# Mutating a minibinder against a phage head-tail connector protein

The target was the phage gp6-like head-tail connector protein from Bacilli.

Target sequence: MAILDDLKELLEIDLEEQIYDKQLLLYANGGIAYLKNNAIPVTRIDNTTDKWSGLKDDDSDIVIQWLHLYCLQRYDRTLMSSSGTTQEWIDSEMSNLIMQLKVRYDREVI

Starting binder sequence: SRRSEARRRRLLSAMRAWAREHNVRFTFRRDGDTFEFEFRPTPDSSISEEQLDRYFRLFRRLFKLVSQ

Predicted structure:
């Protein structure tokens, strides 16, 4: 199953509904660039990409959870702007997820 | 795991804070291996039914993810 499809399911977007696909890929690839700059071995995706070969074990699930939150903040901005406490939790969770990944892949974090 | 438990506790704290912010009564219950959430607006709440449902679905989805 493609990574884009995983993100659509997490965002509760029907897989058959394609009108948001380009927008979601733009957001996801922006997040992937950020992860690359933090030493996570991920590359940009298209609508057919189903894995990152540089990741170990279940680490792709952690990346997908991070990307889900990254995309959520951009895709559903009206919902996010209505709760500062929800936004704070999302920021904290994304911080925890990226640190979890950096411990495994970033040799500067020991 | 300890990581999942800490993530769950932080999310529950955010859900309770959200409920207070919107005058919504939040209850959380564990029944064996399942978790049940209820959000019920108080008479003082100005939250719309649509917004309540969107947040309920969001929090349920997030809780499922942090519990994996």
């Amino acid at each position: 199953m493609a990574i884009l499809d995983d993100l659509k399911e997490l965002l509760e977007i029907d897989l058959e509904e394609q009108i948001y696909d380009k927008q979601l890929l733009l957001y996801a690839n922006g997040g992937i660039a950020y992860l690359k700059n933090n030493a996570i071995p991920v590359t940009r995706i298209d609508n057919t990409t189903d894995k990152w070969s540089g990741l170990k074990d279940d680490d792709s699930d952690i990346v997908i959870q991070w990307l889900h939150l990254y995309c959520l903040q951009r895709y559903d901005r009206t919902l996010m702007s209505s709760s500062g406490t929800t936004q704070e939790w999302i920021d904290s969770e994304m911080s925890n997820l990226i640190m979890q990944l950096k411990v495994r892949y970033d040799r500067e974090v020991i | 795991s300890r990581r999942s438990e800490a993530r769950r506790r932080r999310l529950l704290s955010a859900m309770r804070a959200w409920a207070r912010e919107h005058n919504v009564r939040f209850t959380f219950r564990r029944d064996g291996d399942t978790f049940e959430f209820e959000f019920r607006p108080t008479p003082d709440s100005s939250i719309s039914e649509e917004q309540l449902d969107r947040y309920f679905r969001l929090f349920r989805r997030l809780f499922k993810l942090v519990s994996q």

All structures and changes in binding described here were computed, and none was checked by measurement.

1. Glu21Ser: a worse binder, by prediction. Glu21, on the binder's first helix, had only grazed the target stretch from Ser82 to Thr85. The variant could not be placed reliably on the target, and such faint contacts do little to explain the loss. The starting design remained the running best.

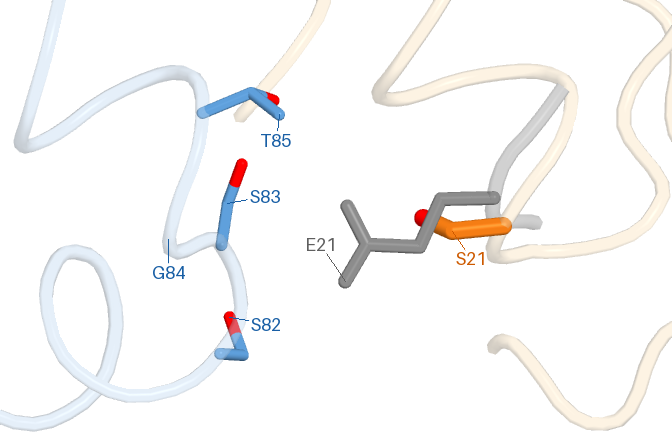
Glu21Ser beside target Ser82 to Thr85, with the old side chain in gray, the new one in orange and target residues in blue. Each close-up shows one of several predicted models, with close polar atoms joined by dashes; some don't hold up in repeat predictions, and the text doesn't count them.

2. Gln51Leu rendered the binder more potent at binding the target in the prediction. On the second helix, Gln51 had hydrogen-bonded to target Ser82, whereas leucine just brushed Ser82 and Leu79. The contacts don't account for the gain, though an exposed hydrogen bond is often worth little because water competes for it. This variant became the running best.

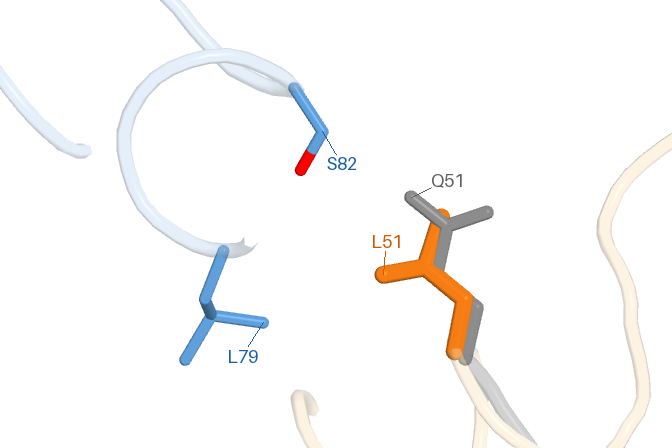
Gln51Leu with target Leu79 and Ser82.

3. With Tyr55Lys in place, the binder was expected to bind far worse. Tyr55, on the second helix, had rested against target Leu79, Ser83 and Thr86 while hydrogen-bonding to Ser82 and the Leu79 backbone. No dependable pose emerged with lysine, whose flexible, charged chain was probably a poor substitute for a ring on this uncharged patch.

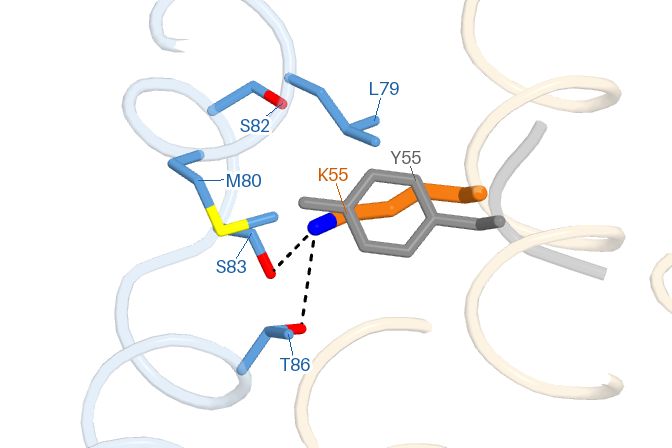
Tyr55Lys among target Leu79, Met80, Ser82, Ser83 and Thr86.

4. Arg7Leu, Trp18Ser, Glu21Gln and Tyr55Ser together: a far worse predicted binder, with no trustworthy pose. On the first helix, Arg7 had formed a hydrogen bond to target Gln65 and a salt bridge to Glu93. Trp18 had sat at the fringe of the interface, and in the running best Glu21 hydrogen-bonded to target Thr85. The Tyr55 ring went too, so no single mutation could be blamed.

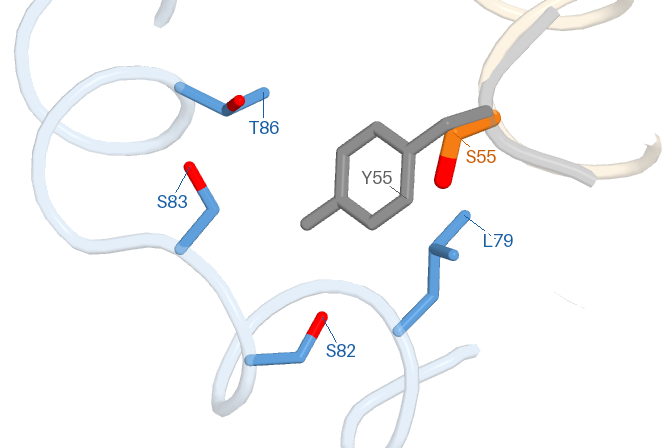
Tyr55Ser laid onto the earlier design's pose, with target Leu79, Ser82, Ser83 and Thr86.

5. Arg3Pro, Leu11Ile, Leu58Ala and Arg61Gln left the binder far less potent in the model, and its placement was uncertain. Binder Arg3 and Leu58 had made only glancing contacts, but Leu11 had leaned on target Trp89, and Arg61 had gripped target Leu10 and Glu12. Glutamine cannot keep a salt bridge, and proline and isoleucine suit helices less well than the residues they replaced. Any of these changes may have contributed.

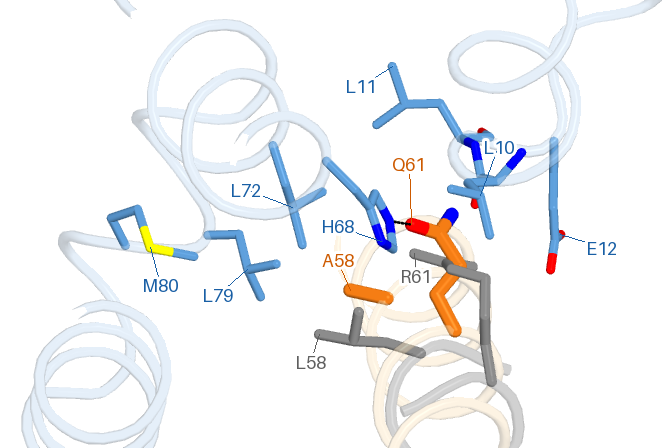
Arg61Gln and Leu58Ala, with target residues including Leu10, Glu12, Leu72 and Leu79.

6. With Tyr55His, the binder was predicted to bind about as well as the running best. Histidine kept the packing against target Leu79 and Thr86 and the hydrogen bond to Ser82, but gave up the Ser83 contact and the bond to the Leu79 backbone. Binder Leu51 and Leu58 settled against target Ser82 and Leu79, respectively. A smaller polar ring apparently sufficed where lysine had not. The running best kept its tyrosine.

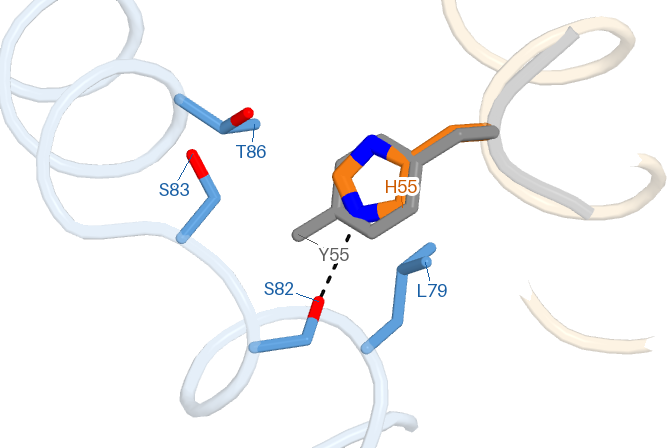
Tyr55His with target Leu79, Ser82, Ser83 and Thr86.

7. Arg54Trp: no real change in predicted binding. Arg54, on the second helix, had paired with the charge of target Asp76 and lain against Leu79. Tryptophan instead spread over Leu72, Asp76, Leu79 and Met80. Elsewhere, binder Phe59 reached target Thr86, while His22 lost a hydrogen bond to the Ser82 backbone and Tyr55 lost its packing on Leu79. The gains and losses seemed to cancel, and the mutation was not kept.

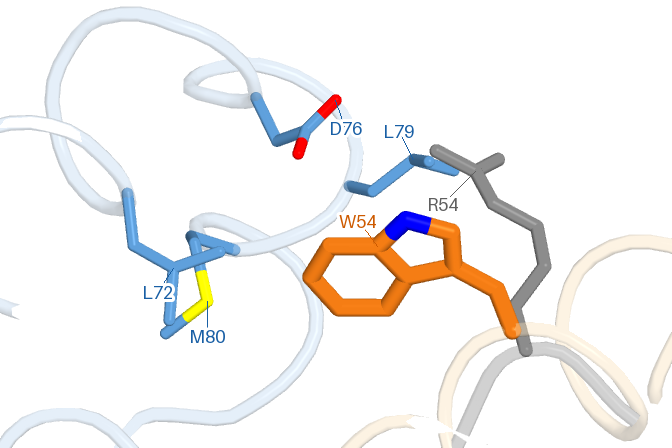
Arg54Trp with target Leu72, Asp76, Leu79 and Met80.

8. Arg7His, Arg57Asn, Arg61Met and Leu65Tyr made the binder far less potent by computation, with no convincing pose. The variant gave up the salt bridges from Arg7 to target Glu93 and from Arg57 and Arg61 to Glu12. It also put a bulky ring where binder Leu65 had met target Leu10. Losing so much positive charge opposite acidic residues was a likely cause, though the effects could not be separated.

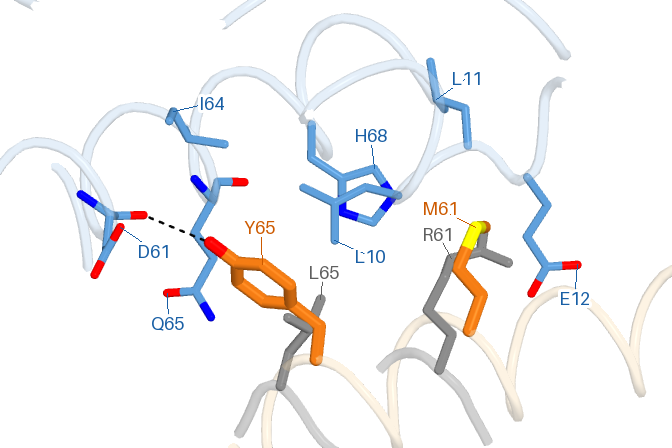
Arg61Met and Leu65Tyr, with target residues including Leu10, Glu12, Gln65 and His68.

9. With Arg61Met alone, the binder was expected to bind worse. On the second helix, arginine had packed against target Leu10 and Glu12, hydrogen-bonded to the Leu10 backbone and formed a salt bridge with Glu12. Methionine lay against target Leu11, Glu12, His68 and Leu72 but could make neither polar interaction, and binder Leu65 slipped off Leu10. New contacts from binder Tyr55 and Leu58 apparently did not compensate, so Arg61 stayed.

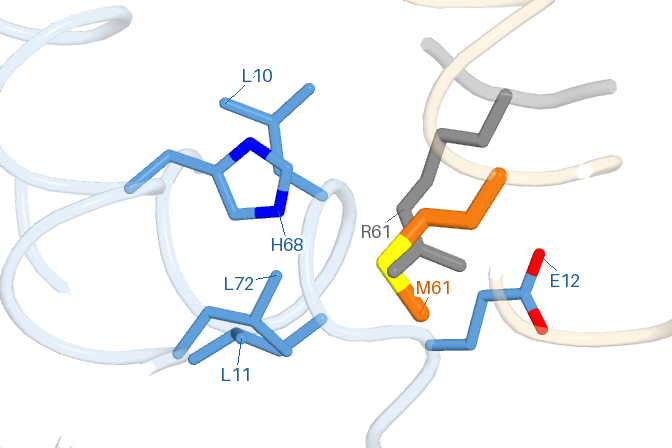
Arg61Met with target Leu10, Leu11, Glu12, His68 and Leu72.

10. Leu11Phe, Tyr55Phe, Leu58Ala and Leu65Asn: a far worse binder in the model, which found no reliable pose. The variant enlarged the side chain against target Trp89, removed the Tyr55 hydroxyl, trimmed Leu58 and put a polar group beside target Leu10. Phenylalanine at 55 could not supply tyrosine's side-chain hydrogen bonds, but that was only one possible cause.

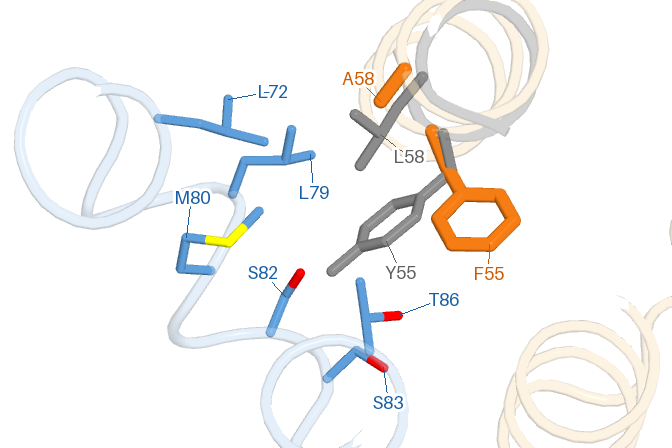
Tyr55Phe and Leu58Ala laid onto the earlier design's pose, with target residues including Leu72, Leu79, Ser82 and Thr86.

11. Glu21Phe rendered the binder far less potent in the prediction. Glutamate's hydrogen bond to target Thr85 was no longer possible, and the complex could not be modelled with confidence. Since both small serine and bulky phenylalanine had fared badly, the position probably needed a long, polar side chain to reach this part of the target.

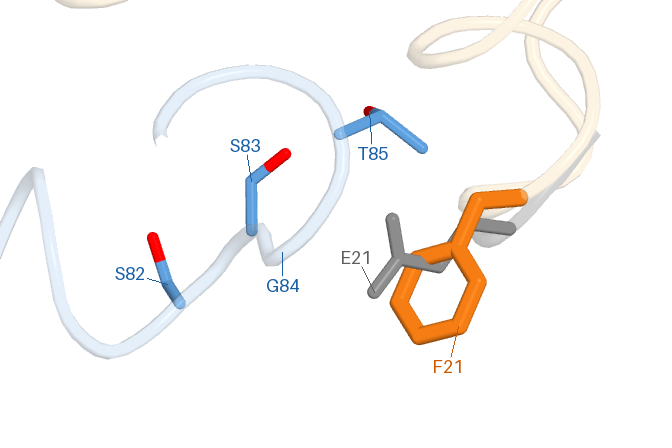
Glu21Phe beside target Ser82, Ser83, Gly84 and Thr85.

12. With Ala14Phe in place, the binder was expected to bind far better. Ala14, on the first helix, had touched only target Trp89, while phenylalanine covered Thr85 and Thr86 as well. Binder Glu21 also gained contact with Ser83 and hydrogen bonds to the backbone of Gly84 and Thr85, although Ala17, Arg54 and Tyr55 each lost some packing. The ring probably filled space that alanine had left empty. This variant became the running best.

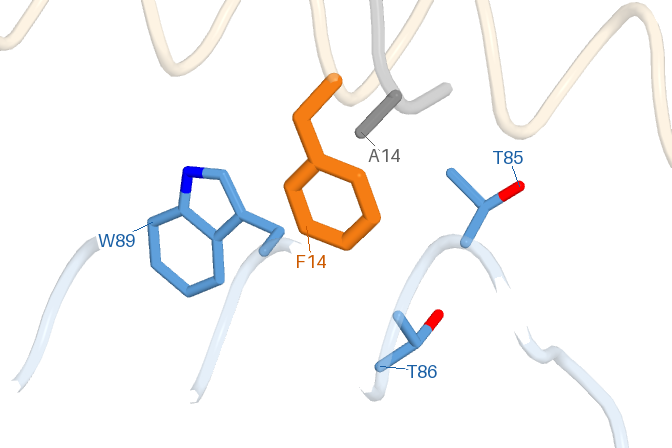
Ala14Phe with target Thr85, Thr86 and Trp89.

13. Arg3Phe, Glu38Ser, Tyr55His and Leu62Tyr together: a better predicted binder. Arg3 had reached only target Gln100, whereas Phe3 also lay along Asn96 and Leu97. On the second helix, Tyr62 kept leucine's contact with target Trp89, added packing on Gln65, His68 and Leu69, and hydrogen-bonded to His68 and the Gln65 backbone. His55 kept tyrosine's contacts except the bond to the Leu79 backbone, and position 38, on a strand, had no lasting target contact either way. Binder Phe14 shifted from Thr85 and Thr86 toward Glu88 and Ser92, and Arg10 traded its Glu93 salt bridge for packing on Asn96. The new rings at 3 and 62 were plausible contributors, but neither was tested alone. All four mutations entered the running best.

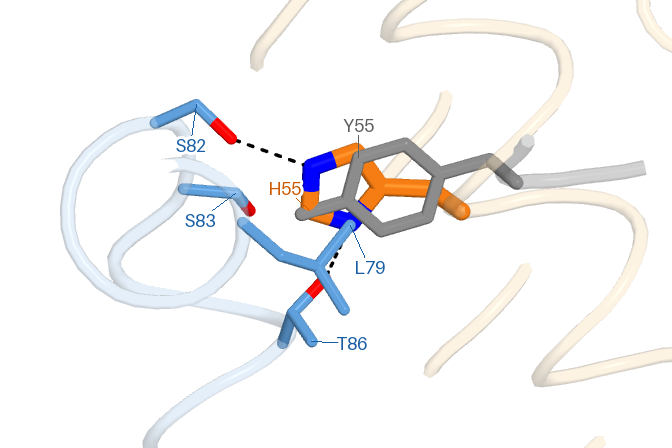
Tyr55His with target Leu79, Ser82, Ser83 and Thr86.

14. Leu58Phe made the binder far less potent by computation. Leu58, on the second helix, now sat against target Leu72 and Trp89, and phenylalanine kept those contacts and added Leu69. However, binder Phe3 and Arg10 came away from target Asn96, and Phe14 moved from Glu88 back toward Thr85 and Thr86. The larger ring may have wedged the binder into a poorer fit, and Leu58 stayed.

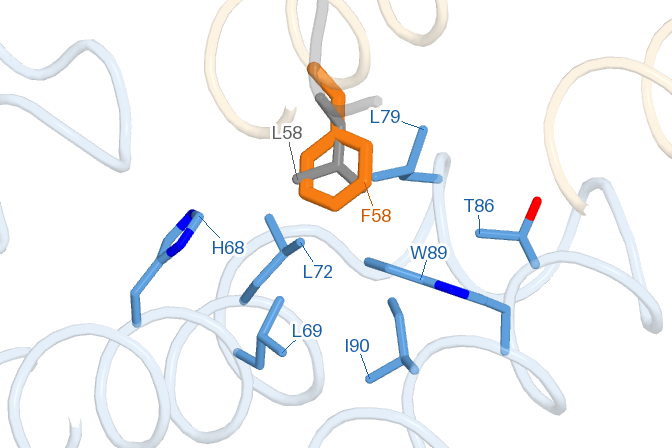
Leu58Phe among target residues including Leu69, Leu72 and Trp89.

15. With Arg7Ala, the binder was predicted to bind far worse. Alanine lost arginine's hydrogen bond to target Gln65 and its salt bridge to Glu93, which it now only skimmed. Binder Arg10 and Tyr62 picked up Glu93, and Arg61 regained its salt bridge to Glu12, but Phe3 lost Asn96 and Leu97, and Phe14 lost Glu88. Arg7 appeared to anchor the first helix in a way its neighbours could not, and it was retained.

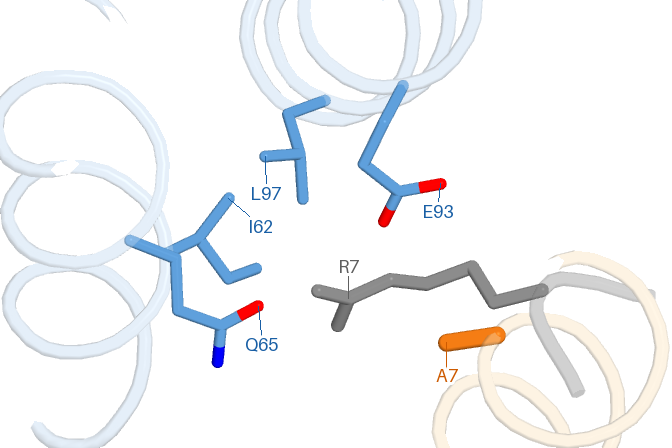
Arg7Ala with target Ile62, Gln65, Glu93 and Leu97.

16. Leu65Met: essentially no change in predicted binding. Binder Leu65, near the end of the second helix, had rested against target Gln65, and methionine kept that contact while also reaching Leu10. The two nonpolar side chains seemed interchangeable here, and the running best kept leucine.

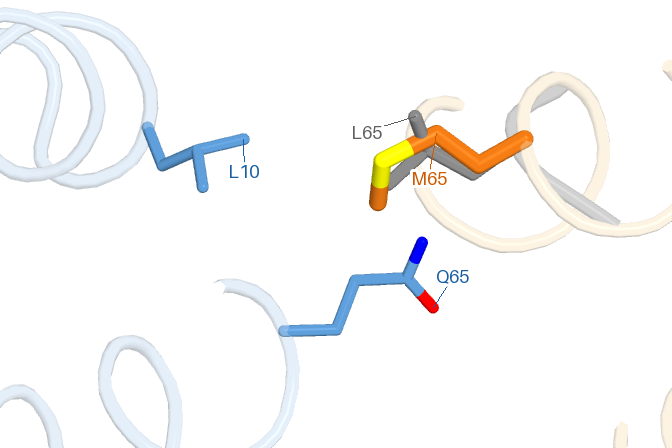
Binder Leu65Met with target Leu10 and Gln65.

The best design overall was variant 13, which was predicted to bind far better than the start and had a confidently modelled interface. It carried Arg3Phe, Ala14Phe, Glu38Ser, Gln51Leu, Tyr55His and Leu62Tyr.

Final binder sequence: SRFSEARRRRLLSFMRAWAREHNVRFTFRRDGDTFEFSFRPTPDSSISEELLDRHFRLFRRYFKLVSQ

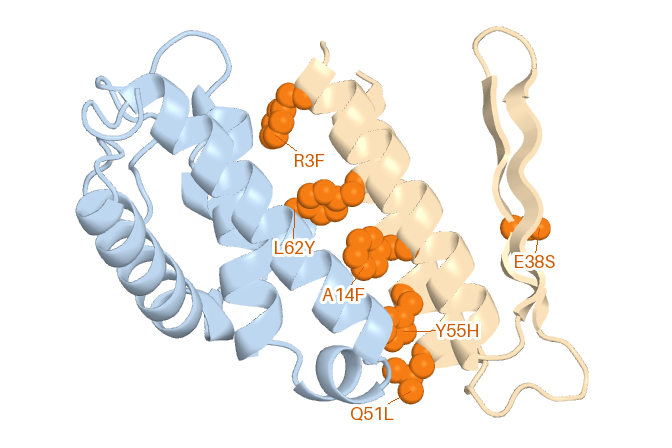
The final complex, with the target in pale blue, the binder in pale orange and side chains that differ from the start as orange spheres.

For this target, the predictions favored a nonpolar core around target Trp89, built from binder Phe14, Leu11, Leu58, Phe59 and Tyr62. Phenylalanine at 14 gave the largest gain from a single mutation. Tyr62 and Phe3 widened the interface, though their benefit was seen only in combination.

Around that core, the predictions favored arginine at 7 for target Gln65 and Glu93, and glutamate at 21 for the Ser83 to Thr85 stretch. Position 55 suited a ring that can hydrogen-bond, either tyrosine or histidine, against target Leu79, Ser82 and Thr86. Arginine beat methionine at 61, near target Leu10 and Glu12, and leucine beat glutamine at 51. Positions 54 and 65 were more forgiving, accepting tryptophan and methionine respectively.

The changes to avoid, according to the predictions, were alanine at 7, serine or phenylalanine at 21, lysine at 55, phenylalanine at 58 and methionine at 61.